# Shaping a nanobody against an antirestriction protein

The target is an antirestriction protein from Enterobacterales.

Target sequence: MTQQQNLAAQESNERNGKDEIVITTIEVKNAQARLTFLPSKLGRYCIAFENAIYNWMTRNAVAYNGGYWDFYTLSNGGFYLQPTKGYMLTSPNGFMDDVSAQEAGIIVTLMMLSHFSFVTYEKEHHEDCERISAYFHQLRDFIFTLSPESQTKILNAID

Starting nanobody, numbered sequentially along the chain: AVQLQASGGGFVQPGGSLRLSCAASGFTFSRYDMGWFRQAPGKEREFVSAINRSGGTTYYADSVKGRFTISRDNSKNTVYLQMNSLRAEDTATYYCAAIWGILLPGGKRYDYWGQGTQVTVSS

Computed backbone of the complex, before any changes:
Amino acid sequence: MTQQQNLAAQESNERNGKDEIVITTIEVKNAQARLTFLPSKLGRYCIAFENAIYNWMTRNAVAYNGGYWDFYTLSNGGFYLQPTKGYMLTSPNGFMDDVSAQEAGIIVTLMMLSHFSFVTYEKEHHEDCERISAYFHQLRDFIFTLSPESQTKILNAID
Amino acid sequence: AVQLQASGGGFVQPGGSLRLSCAASGFTFSRYDMGWFRQAPGKEREFVSAINRSGGTTYYADSVKGRFTISRDNSKNTVYLQMNSLRAEDTATYYCAAIWGILLPGGKRYDYWGQGTQVTVSS
């Protein structure tokens, strides 16, 4: 990685963080489309990824007891899962706050994307690792379009 | 302007130790996760280690586990890599990098990069 590449990446990130990015969300409501949603994005990791999301919520979201999850695609190719309501999160890192349904979904989706990027890296599953890492950046770009309050909550929660 | 200034490299014999430092400026260091990467001549850059913002979560490549320790001091805007039991295959340029969000092993996704510091392990 060269210093010129680093400078170019910095300038791109700064410009993308403010004014010109429009990223829309589309909920996946069709039952057949929901069945193929995670398999189409995560392949062999789809079951483990989904279970990791639910397990994290069981451990860290006050009064979470399962339930229906909404699936969202992003116009830039990313995705996230969302519970039907917000929760008080009590994360192991000391984060403790109420988050919206959208915030909770983004938080847990980002954390599992990071986790599975390392899992796939360690297994040398290069295509999976690159795809998962791209999904992380696509979801991060969406976070930059949210309110400063939501951005701060998400950043603190995923530490 | 963002800067990540890596230092502490040098020549060392096999079995020796070095401590790398990476001083950051131009961004809010405590809001970024940090990673160390390395690149030997003719090879692809590879992940070495990473640490989250609070320092509570660390990752290590299998090739360095048990020998390298990453740490950070947010009051000094600095991330460190303590390298023990060095081997010839650790010879590389070591780069620090910063990412907003959460840790990833792929260096292409990091936002800011240092210029690197050379580590040479040779008898």
């Amino acid at each position: 990685m060269t210093q010129q590449q680093n400078l170019a990446a910095q300038e791109s990130n700064e410009r993308n963080g403010k004014d010109e990015i429009v990223i829309t969300t589309i909920e996946v409501k069709n039952a057949q489309a929901r069945l193929t949603f995670l398999p189409s994005k995560l392949g062999r990791y789809c079951i483990a990824f989904e279970n990791a999301i639910y397990n994290w919520m069981t451990r860290n979201a006050v009064a979470y007891n399962g339930g229906y999850w909404d699936f969202y695609t992003l116009s830039n190719g990313g995705f996230y899962l969302q519970p039907t309501k917000g929760y008080m999160l009590t994360s192991p890192n000391g984060f403790m706050d109420d988050v919206s349904a959208q915030e909770a979904g983004i938080i847990v989706t980002l954390m599992m994307l990071s986790h599975f990027s390392f899992v796939t890296y360690e297994k040398e599953h290069h295509e999976d690792c690159e795809r998962i890492s791209a999904y992380f950046h696509q979801l991060r770009d969406f976070i930059f379009t949210l309110s400063p309050e939501s951005q701060t909550k998400i950043l603190n929660a995923i530490d | 302007a963002v800067q990540l200034q890596a230092s502490g490299g040098g020549f060392v014999q096999p079995g020796g130790s070095l401590r790398l430092s990476c001083a950051a400026s131009g961004f809010t260091f405590s809001r970024y996760d940090m990673g160390w990467f390395r690149q030997a001549p003719g090879k692809e850059r590879e992940f070495v280690s990473a640490i989250n913002r609070s320092g509570g979560t660390t990752y290590y490549a299998d090739s360095v586990k048990g020998r390298f320790t990453i740490s950070r001091d947010n009051s000094k805007n600095t991330v460190y890599l303590q390298m023990n039991s060095l081997r010839a295959e650790d010879t590389a340029t070591y780069y620090c990098a910063a990412i907003w969000g959460i840790l990833l092993p792929g260096g292409k996704r990091y936002d800011y990069w240092g210029q690197g510091t050379q580590v040479t392990v040779s008898s």

Every structure and binding change here is a computational prediction, not an experimental observation.

## The CDR2 edge and the CDR3 core

Round 1 tries S54R in CDR2: probably a much worse binder, by the prediction. The binder's S54 hydrogen-bonds to target D159 through both backbone and side chain. Arginine might seem a natural partner for an aspartate, but the variant has no reliable modelled pose. Perhaps this close fit needs a small side chain. Serine stays.

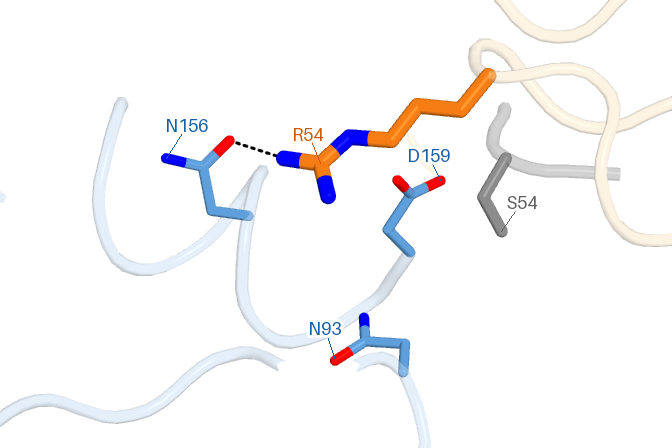
S54R near target N156 and D159, with the old side chain in gray, the new one in orange and target residues in blue. These views use one predicted model apiece and draw its polar contacts as dashes; the discussion ignores those that don't recur across predictions.

In round 2, the L104I variant's predicted interaction gains strength over the starting design. Both side chains rest against target F136, and after the replacement the binder's I99 reaches that ring too. Isoleucine branches closer to the backbone, which may help CDR3 settle while keeping the contact hydrophobic. This variant becomes the working design.

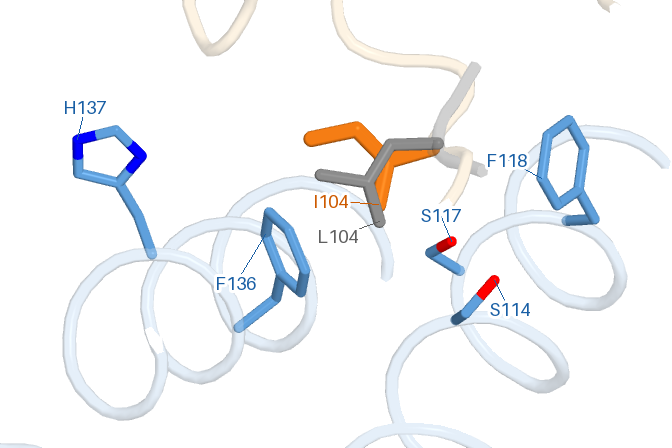
L104I beside target S114, F136 and H137.

Round 3 brings W100F, which I read as a large predicted loss for binding. The binder's W100 lies across target R140, I143, F144 and L155. Phenylalanine keeps the backbone hydrogen bond to R140 and picks up target R15, but stops packing against R140 and I143. The smaller ring probably cannot cover the same patch.

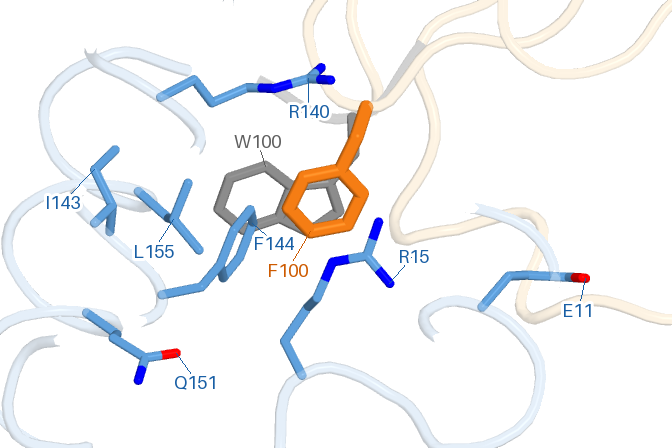
W100F among target R15, R140, I143, F144 and L155.

Once I104D is in the sequence, in round 4, affinity is expected to be far lower. Aspartate trades the packing against target F136 for hydrogen bonds to target S133 and H137. Those bonds probably cannot repay the cost of taking a charge out of water and losing a hydrophobic contact. Isoleucine stays.

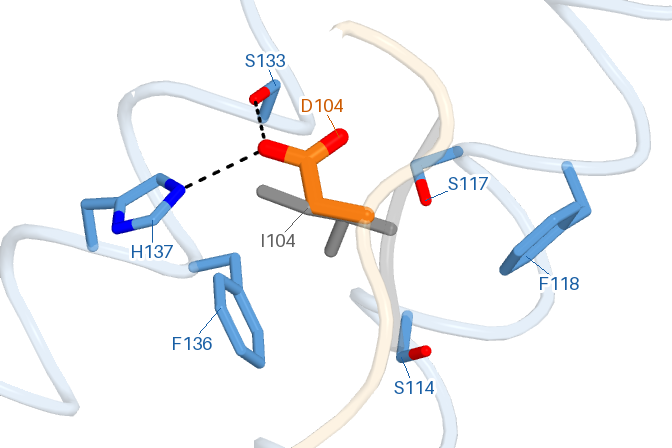
I104D beside target S133, F136 and H137.

Round 5 tests G101E: the forecast is a much worse binder. The binder's G101 only grazes target L155 and I158, and the glutamate variant cannot be placed with confidence. Glycine may matter because it takes up so little room, or because it allows a bend that other residues resist.

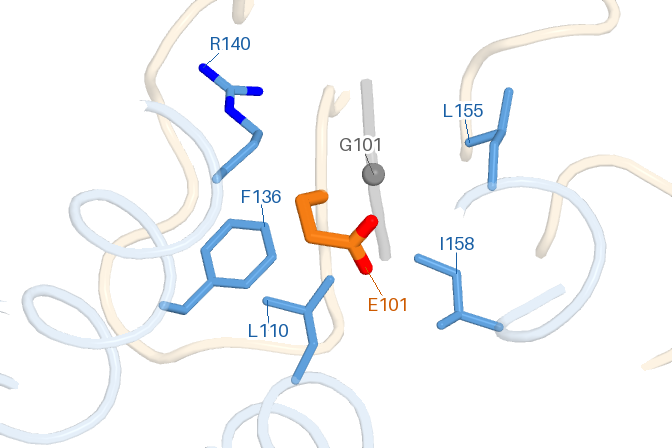
G101E laid onto the earlier design's pose, near target F136, L155 and I158.

## Around the target's F118 and L155

With Y59W, in round 6, the modelled interaction loses a great deal of strength against the working design. The binder's Y59 leans on target F118, whereas tryptophan finds no lasting contact. Elsewhere, binder R109 leaves target A134 and pairs with target D141, close to the like charge of target R140. The larger ring apparently fits poorly here.

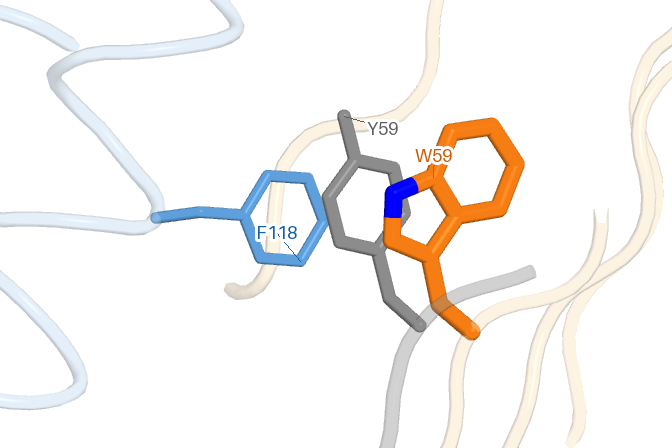
Y59W beside target F118.

The way I read the prediction, round 7's G101F is a major loss for binding. Glycine's light touch on target L155 and I158 gives way to a complex with no dependable pose. A charged and a hydrophobic replacement have now both fared badly, which suggests a limit set by space or backbone shape.

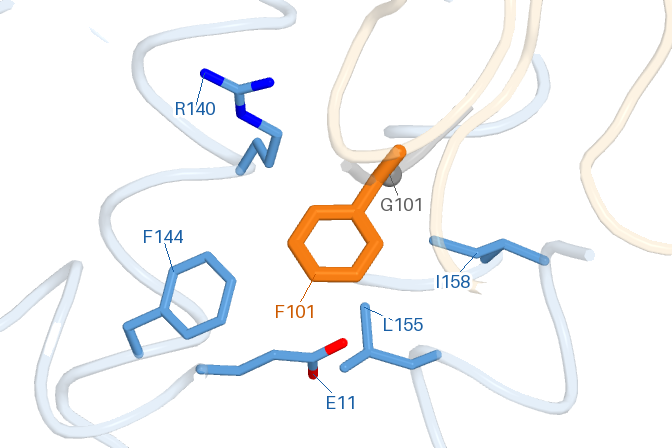
G101F near target R140, F144, L155 and I158.

## The CDR1 flank

With R31N in place for round 8, predicted affinity is lower. The binder's R31 touches target L155 and forms a salt bridge with target E11. Asparagine keeps the L155 contact but is shorter and uncharged, so the missing salt bridge is the likely cost.

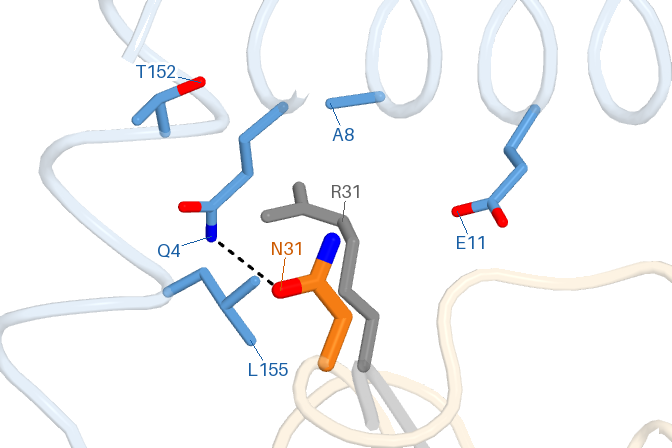
R31N near target E11 and L155.

Round 9 tries T28K: in the model, probably a far weaker binder. Neither threonine nor lysine holds a steady contact with the target in this comparison, so the contacts do not explain the drop. The working design still carries only L104I.

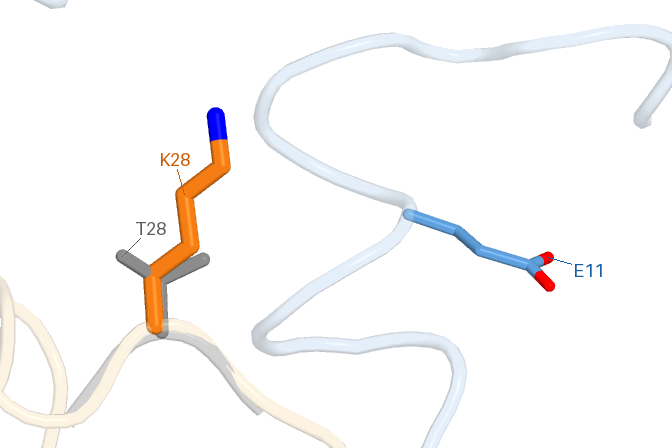
T28K with target E11.

## Across CDR3 and CDR2

In round 10, the P105V variant's computed interaction is weaker than the working design's. The binder's P105 nestles against target S117, F118 and Y121. Valine keeps the aromatic contacts but loses S117, although binder I104 now reaches target S117 and S133. Proline's ring may provide both a snug shape and a useful restraint on the loop.

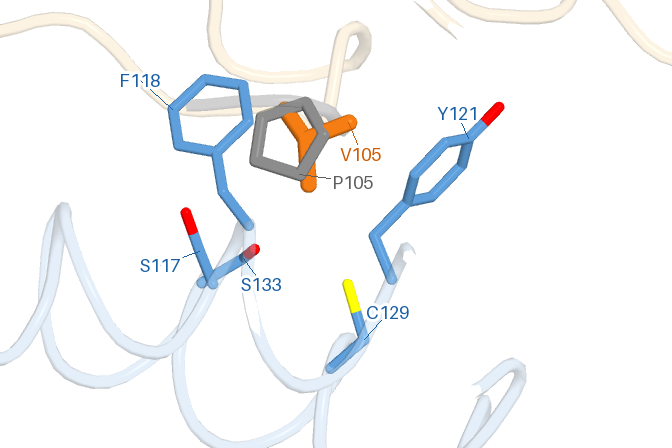
P105V against target S117, F118 and Y121.

Round 11 is R53H, and I see a heavy predicted loss for binding. The binder's R53 lies against target L155 and D159, hydrogen-bonds to both, and forms a salt bridge with D159. The histidine variant yields no trustworthy pose. Shorter and mostly neutral, histidine probably cannot supply the same reach or charge.

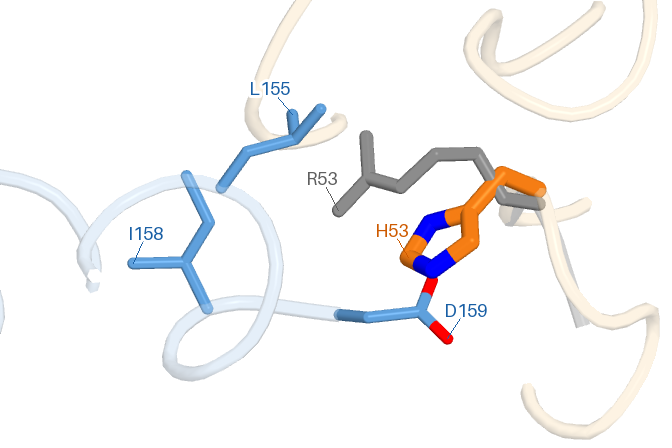
R53H laid onto the earlier design's pose, near target L155, I158 and D159.

Once round 12 puts N52R in the sequence, computed affinity falls sharply. The binder's N52 touches and hydrogen-bonds to target D159. Arginine still touches it and bonds to the backbone of target I158 and D159, but neighbouring binder R53 loses its own backbone hydrogen bond to D159. The long side chain may be disturbing the rest of the loop's grip.

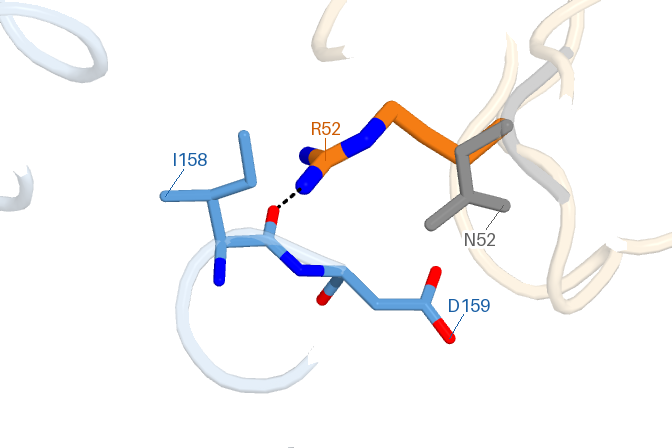
N52R beside target I158 and D159.

Round 13 tests W100K: a much poorer binder, according to the prediction. Tryptophan's broad contact with target R140, I143, F144 and L155 has no clear counterpart, because the lysine variant's pose is uncertain. Together with W100F, this suggests that the patch favors a large, flat ring.

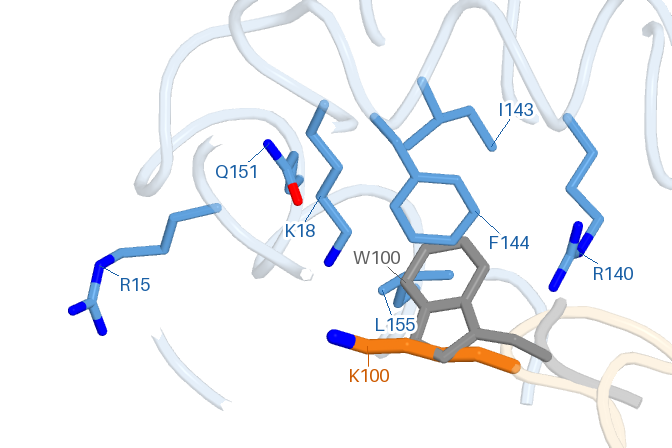
W100K among target R140, I143, F144 and L155.

In round 14, the G107P variant's predicted interaction gains strength over the working design. Neither residue makes a persistent contact with the target, so contacts offer no explanation. One possibility is that proline stiffens CDR3 in a shape suited to binding. G107P joins L104I in the working design.

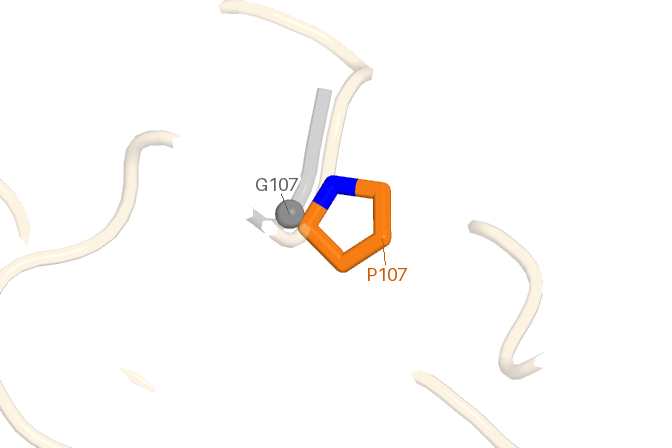
G107P, with no target residue close enough to draw.

As I read it, round 15's N52S is a loss for modelled binding. Where asparagine hydrogen-bonds to target D159, serine only brushes it. With arginine apparently too long and serine too short, this position seems to need a polar group at a particular distance. Asparagine stays.

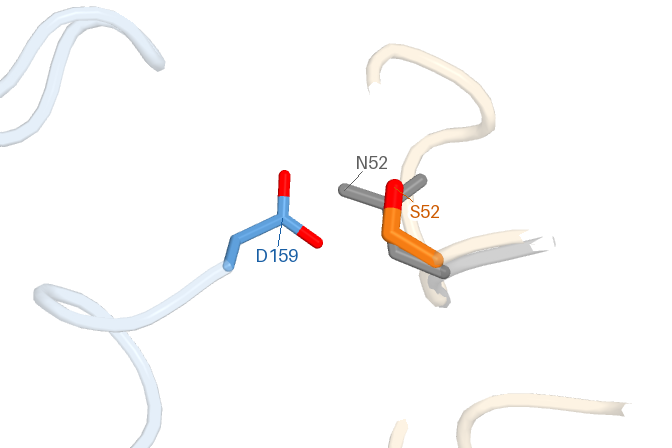
N52S beside target D159.

With P105H in the sequence for round 16, expected affinity is far lower. Histidine keeps contact with target F118 and Y121, but swaps proline's packing against target S117 for a backbone hydrogen bond. As with valine, binder I104 picks up target S117 and S133. Both replacements seem to alter a local fit that proline serves better.

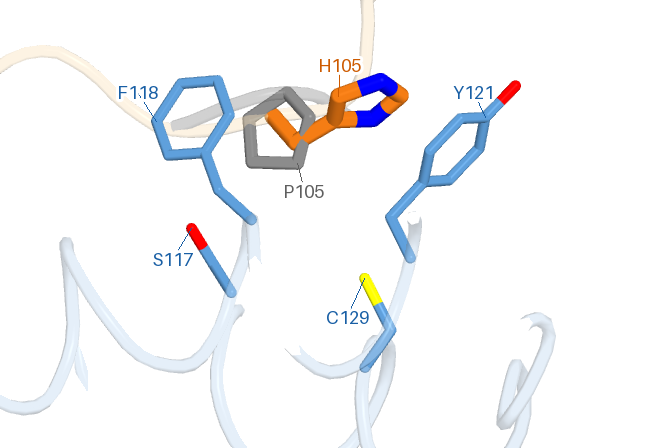
P105H against target S117, F118 and Y121.

Round 17 tries L103P: probably a better binder, by the prediction. Proline gives up leucine's contact with target F118 but keeps the backbone hydrogen bond to target S114. Binder I102 gains contact with target L110, binder I104 with target S114, and binder R53 hydrogen-bonds to target N156, while binder I99 leaves target F136. A more restrained backbone may seat the neighbouring side chains well enough to outweigh the losses. The replacement is kept.

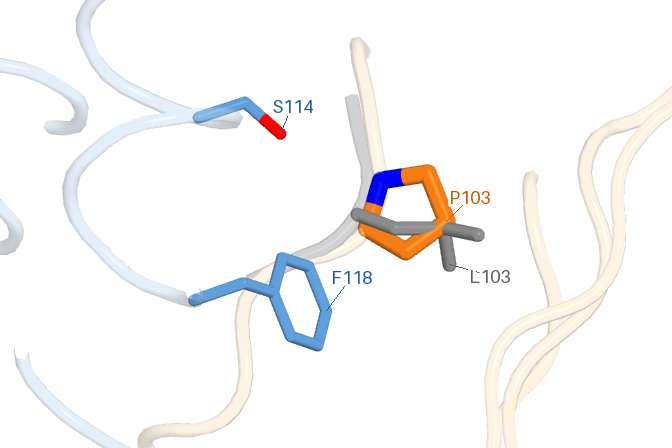
L103P beside target S114 and F118.

## The whole interface

The best design is L103P+L104I+G107P, which is predicted to bind far better than the starting nanobody.

Its sequence: AVQLQASGGGFVQPGGSLRLSCAASGFTFSRYDMGWFRQAPGKEREFVSAINRSGGTTYYADSVKGRFTISRDNSKNTVYLQMNSLRAEDTATYYCAAIWGIPIPGPKRYDYWGQGTQVTVSS

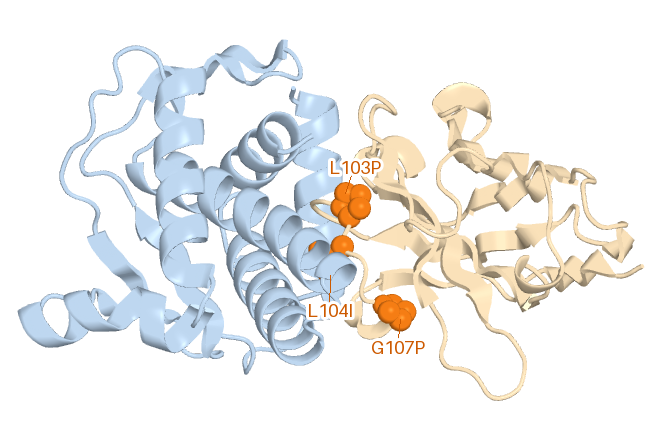
The whole final complex, with the target in pale blue, the binder in pale orange and the side chains of L103P+L104I+G107P as orange spheres.

Against the target's helices, the predictions favor a hydrophobic CDR3. That means tryptophan at binder position 100 for the patch around target I143, F144 and L155, and isoleucine at 104 beside target F136, which the untested binder I102 also touches. They favor proline at binder positions 103, 105 and 107, possibly to hold the loop's shape, and glycine at 101. Outside CDR3, binder Y59 and the untested F47 lay aromatic rings against target F118.

At target D159, the preferred partners are binder N52, R53 and S54, which combine closely fitted hydrogen bonds with a positive charge. Arginine is also favored at binder position 31, opposite target E11. Binder R109 and D111 form salt bridges with target E130 and R140 respectively, though no round varies them.

The predictions argue against bulky residues at binder position 101, smaller ones at 100, a negative charge at 104, tryptophan at 59, lysine at 28 and giving up P105. They also discourage arginine at 52 or 54: even next to an acidic target residue, the size of a side chain appears to matter more than an extra positive charge.